# Fitting a nanobody to a receiver domain

How do you hold on to a surface where greasy side chains sit right beside charged ones? A binder has to cover the hydrocarbon without taking water from polar groups and giving them nothing back. That is the problem posed by a mostly helical face of our target, a cyclic-phosphate processing receiver domain-containing protein.

Here is the target: MYLILNLLEVFMFLWLDDNRKPPEYVISTGKTYWAHDRDTFMKCINNHMKEIKEVSLDNDLGIKDFEGKDAFLIIEALLYSNNLNNLKTIYIHSHNSSAVDYMYSAKDSFKDKYNVDVILRRY

And here is our starting nanobody: QLQLVESGGGLVQAGGSLRLSCTASGSPSVMGWFRQGPGKEREFVAYIVVGSGRTYYADSVKGRFTISRDNAKNTLYLQMNSLKSEDTAVYYCAALYLDGGILAEVWGKGTRVTVSS

Folding the sequences together gives this model.
């Protein structure tokens, strides 16, 4: 039983990007969910709330009413209401400097309030 | 379930001001404003995360518009100053909330803002 639990990693990496598929270093972590837009992001949240351990956000998703900063705000609201309890790390892989500045400005607050790391990791 | 009622739209001269209101019937997690101008796609205007109070603005309105919330009245505001003809649009209140543990969204019917030159 103990060994089986260590071999059956149930946690998920959520990759939000409209065009670029999850890179090998993401896929190799195990269970991966590729969200392309708002609907697939929301579906992942609603179906996998307790499984999400890592998230990586692009900002520019080709959709004017939903960007990576909006996903970041949703995650913040869920953390504040004591949801996403297994989330440990939010990566930002966007090149949009203003959106990155907005999201990354929360780094210290997220660590202090939620024990969640916010990390810049571009490709 | 959760309902949003907007008010405060109208006709205003360029350079003028308006304040929009949106009252929610429940407990939203995020509230925001969107707008759709004539012949344009709907676009983001501003957000507020209800709990933390963190806000975000579209570049086109930053410095001119202020989003705020009265928690006691469960009411979202958009103070719009230095209005331009480009701000002419139907303004929609939107919210995200948890309905039985499921994250759901709701939209208001919109309030019309017309900025005349």

The structures and effects we discuss come from a structural model, so take them as plausible predictions that await testing. Numbering is sequential along each chain, with no antibody scheme. Each step makes one or two swaps in the nanobody and is compared with the reference, the best design so far.

## Around the target's E76 and A77

We begin with R54V/L103M, and predicted binding is sharply reduced. In the reference, R54 forms a salt bridge with target E76 and a hydrogen bond to target Y102, while L103 rests against target M42 and L78. The variant cannot be placed reliably. Losing the charge pair is a plausible cause, but we cannot separate the two swaps.

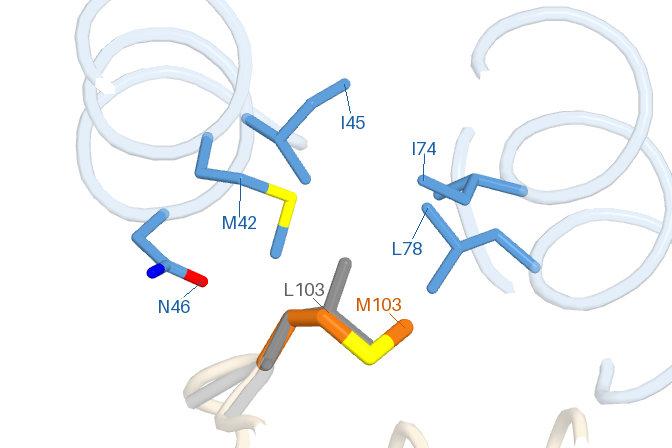
L103M near target M42, N46 and L78, with the old side chain gray, the new one orange and target residues blue. Only one of the repeated predictions is pictured each time, with dashes for its possible hydrogen bonds; only those that persist from model to model count as bonds in the text.

Next is S52T, which ranks higher and becomes the reference. Threonine keeps serine's hydrogen bond to target E76 and also leans on target Y80, which gains a hydrogen bond from the nanobody's G51 backbone. The extra methyl group probably adds contact without sacrificing the hydroxyl.

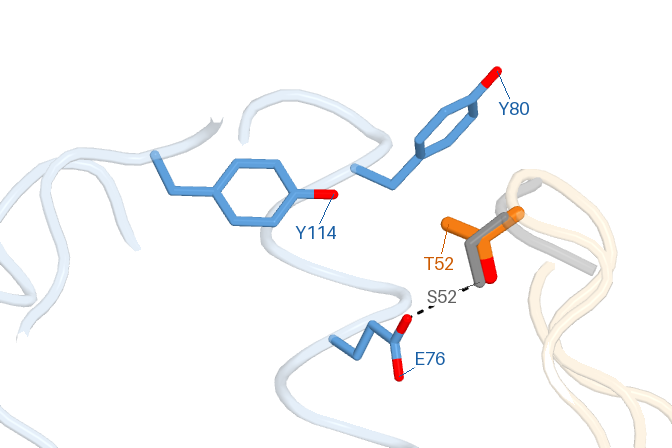
S52T beside target E76, Y80 and Y114.

With S29M/I102S, predicted binding is essentially unchanged, and we keep the reference. Methionine reaches target A77 and L78, where serine only grazed A77. Meanwhile, the nanobody's position 102 nearly lets go of target N46, and its G51 hydrogen bond disappears. Gains and losses may cancel.

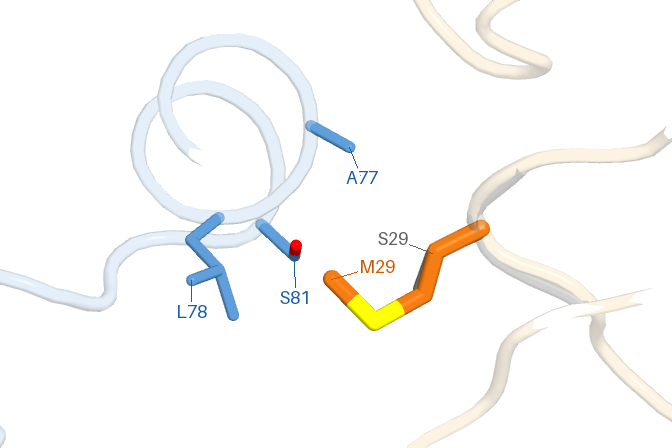
S29M beside target A77, L78 and S81.

## The patch around target R38, M42 and N46

G101A/L103I is strongly disfavored by the calculation. G101 only brushed target M49, whereas L103 made nonpolar contacts and a backbone hydrogen bond to target N46. No dependable complex emerges. Replacing a flexible glycine or branching a side chain next to the backbone could each distort this nanobody loop.

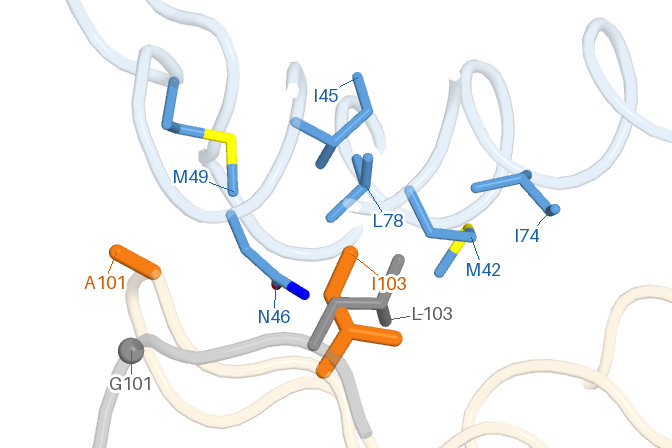
G101A/L103I among target residues including M42, N46 and M49.

Now take L96Y/I102Y. Predicted affinity rises greatly, and both swaps enter the reference. Leucine 96 touched only target I74; tyrosine keeps that contact, adds target M42 and hydrogen bonds to target R38. A ring tipped with a hydroxyl seems well suited to such a mixed patch. The nanobody's new Y102 lies against target N46, as isoleucine did. Elsewhere, its F44 gains a backbone hydrogen bond with target K64, while its L103 leaves target L78. The step does not isolate either swap.

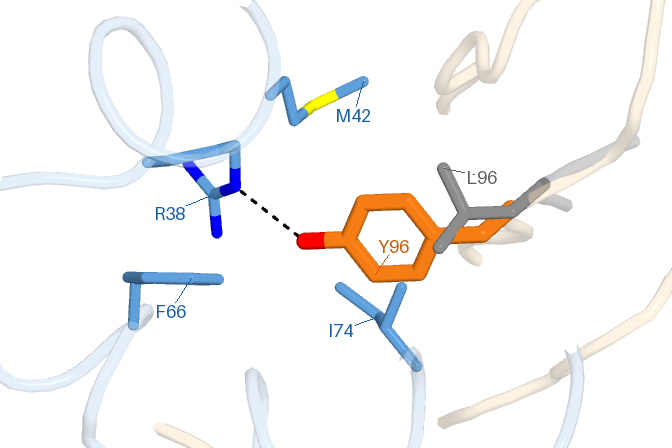
L96Y among target R38, M42, F66 and I74.

Y47M/E105F is predicted to improve binding, so we carry it forward too. Methionine covers target D70 and L73, just as tyrosine did. Phenylalanine stays against target R38 and M42 but gives up glutamate's salt bridge to R38. The nanobody's R42 also loses its bridge to target D65, while its W107 settles against that aspartate and its R54 reaches target L73. Two salt bridges go, then. Perhaps they were worth little in competition with water.

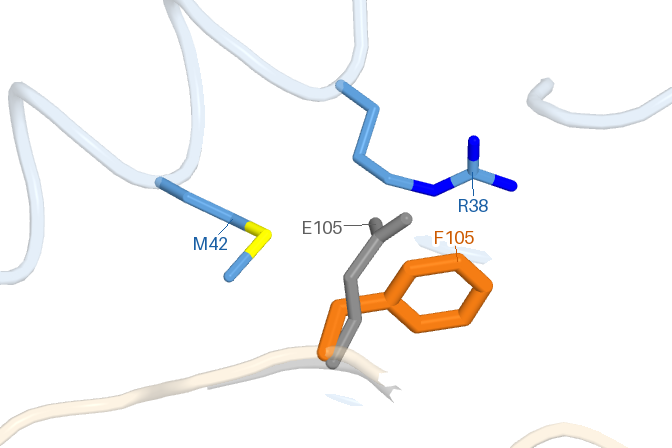
E105F beside target R38 and M42.

Y102T in the nanobody leaves predicted affinity about level and is not adopted. Threonine meets target N46 as tyrosine did, suggesting that this contact needs no ring.

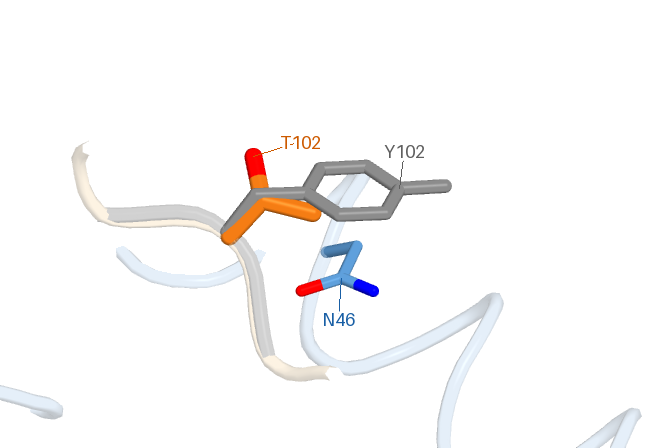
The nanobody's Y102T beside target N46.

What about L103T/F105M? It ranks far lower. In the reference, L103 sits against target M42 and I45, and F105 against target R38 and M42. The variant has no trustworthy placement, so we can only suspect that a small polar residue, a flexible chain replacing a ring, or both leave this patch poorly covered.

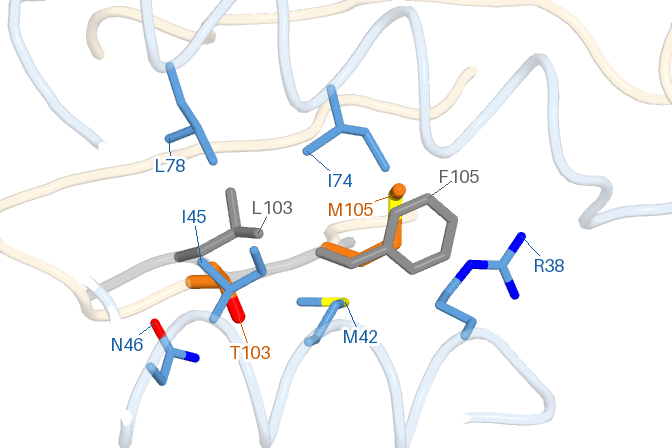
L103T/F105M laid onto the reference pose, near target R38, M42, I45 and N46.

## From target Y80 across to N46

With V49W, predicted affinity falls steeply. Valine fits against target L73 and A77, and tryptophan extends to E76 and Y80 as well. But the nanobody's G51 loses its hydrogen bond to target Y80, its T52 loses packing against target E76, and its F44 leaves target K69. Although nanobody Y56 gains contacts, the bulky ring appears to disturb the surrounding fit.

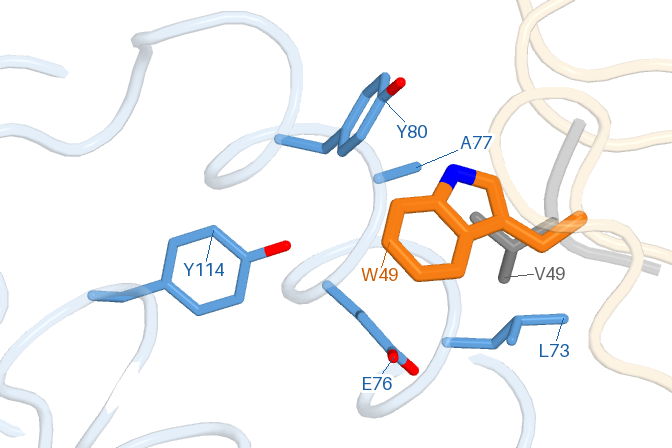
V49W among target L73, E76, A77 and Y80.

Y96L/L103F is predicted to impair binding severely. Leucine lacks the hydroxyl that Y96 offered target R38, and phenylalanine puts a rigid ring where L103 met target M42 and I45. The model settles on no clear arrangement, and either swap could be responsible.

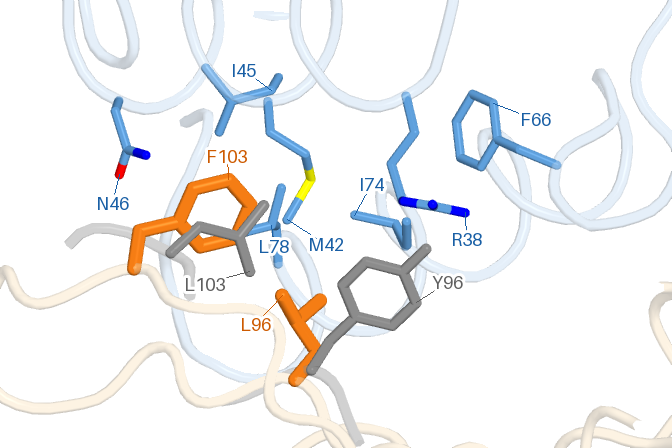
Y96L/L103F among target residues including R38, M42, I45 and I74.

S29F ranks about the same, so serine stays. The ring turns a glancing touch on target A77 into packing against A77 and L78. Methionine made those contacts too, and it seems that covering this spot earns little.

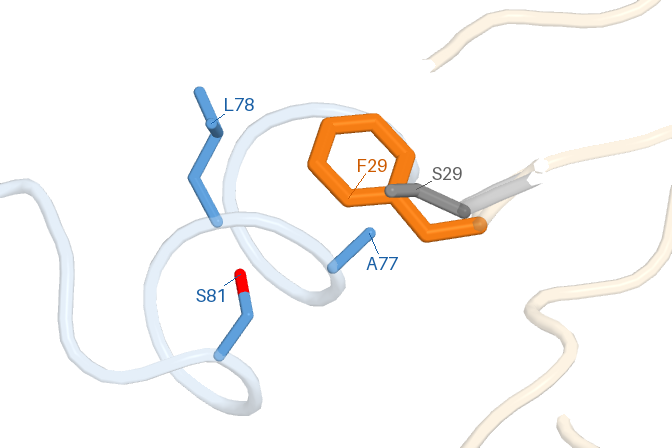
S29F beside target A77, L78 and S81.

Back in the nanobody's long loop, Y102N leaves predicted binding much as it was, and the reference stands. Asparagine preserves the contact with target N46, which apparently accepts a smaller, polar partner.

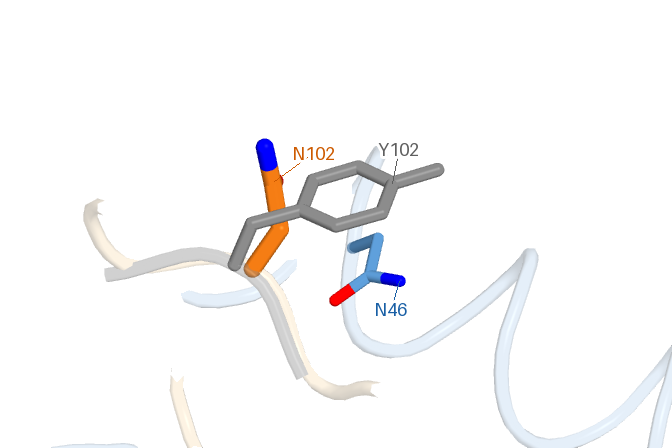
The nanobody's Y102N beside target N46.

## Target K69, D70 and the wider polar surface

The calculation shows no real preference for or against Y56Q, so we retain tyrosine. Both side chains lie against target K69 and Y102. Glutamine adds contact with target L73 and a hydrogen bond to target D70, while nanobody F44 loses touch with K69. The new bond may only repay the cost of shedding water.

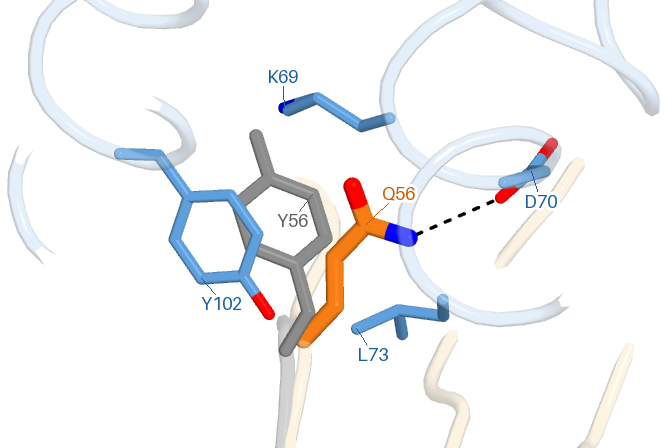
Y56Q among target K69, D70, L73 and Y102.

Put a charge there with Y56E, and predicted affinity again holds steady, leaving the reference in place. Glutamate keeps both of tyrosine's partners and forms a salt bridge with target K69. Nanobody F44 again loses that lysine, while L103 regains target L78. This looks like an even trade.

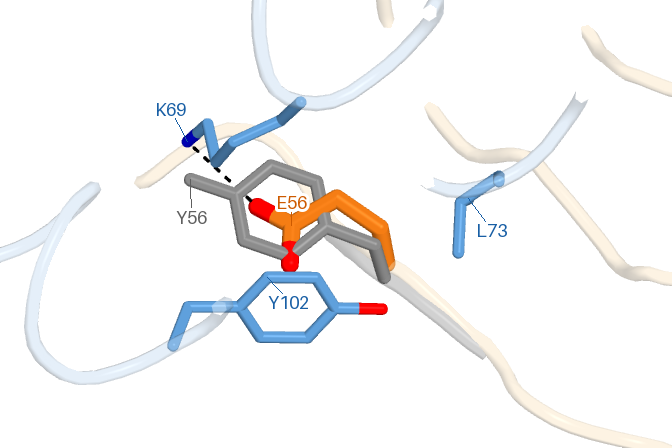
Y56E beside target K69, L73 and Y102.

The nanobody swap Y102L also ranks about level and is set aside. Leucine touches target N46 just as the aromatic and polar residues do, so side-chain identity seems to matter little here.

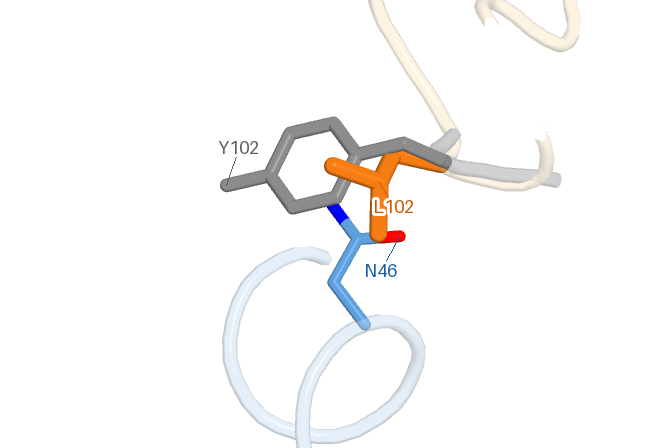
The nanobody's Y102L beside target N46.

For M47R, predicted binding is greatly reduced. Arginine keeps methionine's contacts with target D70 and L73 and adds a salt bridge to D70. Target K69 gains a hydrogen bond from nanobody Y56 and loses contact with nanobody F44. These contacts do not explain the drop, though partly burying a charge may cost more than the bridge returns.

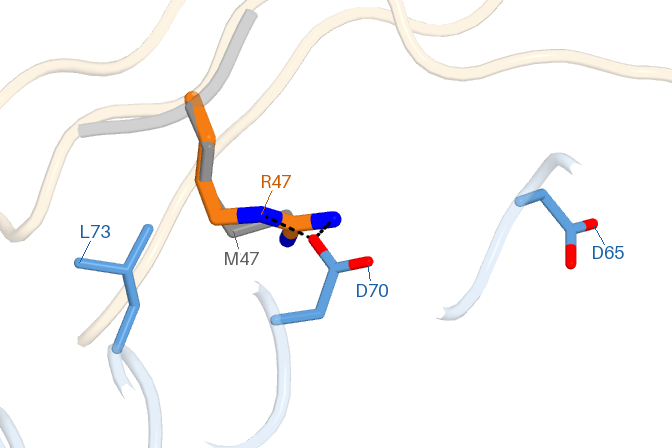
M47R beside target D65, D70 and L73.

## The flanks at target R38 and Y80

F105R is disfavored by the calculation. Phenylalanine covered target R38 and M42; arginine abandons M42 and brings a positive charge close to R38. The nanobody's Y96 also loses its packing and hydrogen bond with R38, and its W107 leaves target D65. Repulsion between the arginines is a likely cause.

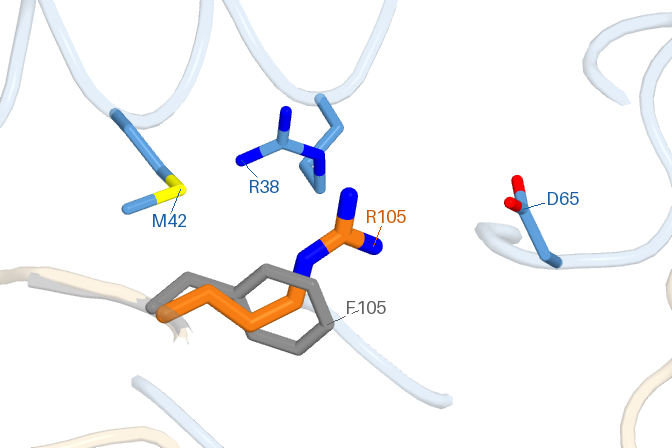
F105R beside target R38, M42 and D65.

G51S ranks far below the reference. Glycine's backbone hydrogen bonded to target Y80, whereas serine makes no lasting contact with the target, and nanobody W107 parts from target D65. Glycine may allow a backbone shape that serine cannot easily adopt.

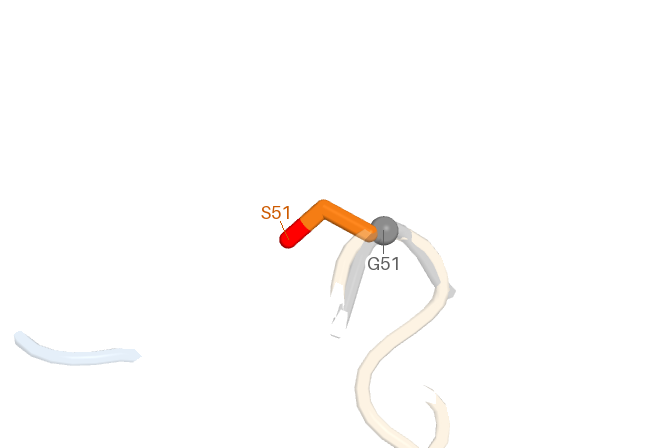
G51S, with the reference nanobody laid onto the variant's pose and no target residue close enough to draw.

## The interface as a whole

The best design is the reference from step six, carrying Y47M/S52T/L96Y/I102Y/E105F. Its predicted binding is greatly improved over the start, and its interface is modelled with confidence.

Its sequence is: QLQLVESGGGLVQAGGSLRLSCTASGSPSVMGWFRQGPGKEREFVAMIVVGTGRTYYADSVKGRFTISRDNAKNTLYLQMNSLKSEDTAVYYCAAYYLDGGYLAFVWGKGTRVTVSS

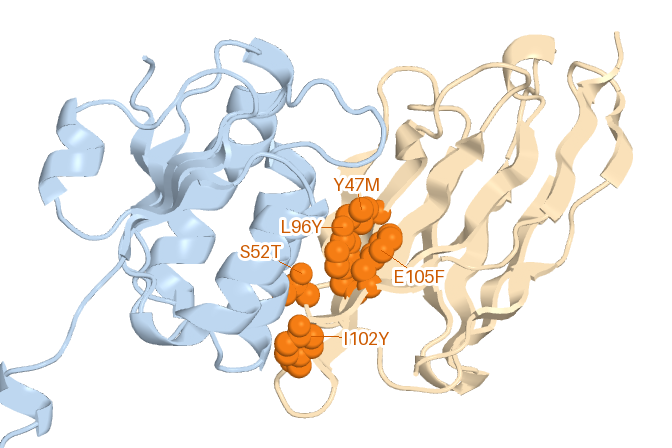
The final complex, with the target pale blue, the nanobody pale orange and side chains that differ from the start as orange spheres.

So what does this target want? Over its R38 and M42, the predictions favor aromatic residues, the nanobody's Y96 and F105, although each arrived with another swap. Beside them, leucine is the prudent choice at nanobody position 103: every replacement ranks far lower, but none is tested alone.

Along the target helix from D70 to Y80, the predictions favor a nanobody with uncharged methionine at 47, compact valine at 49, glycine at 51 and threonine at 52. Arginine at 54, paired with target E76, also looks worth keeping. Nanobody positions 29, 56 and 102 tolerate the alternatives tried.

The swaps to avoid, by these calculations, are a bulky ring at 49, serine at 51, and arginine at 47 or 105. An extra contact or salt bridge does not by itself raise predicted affinity here, so judge each side chain together with the neighboring contacts it preserves.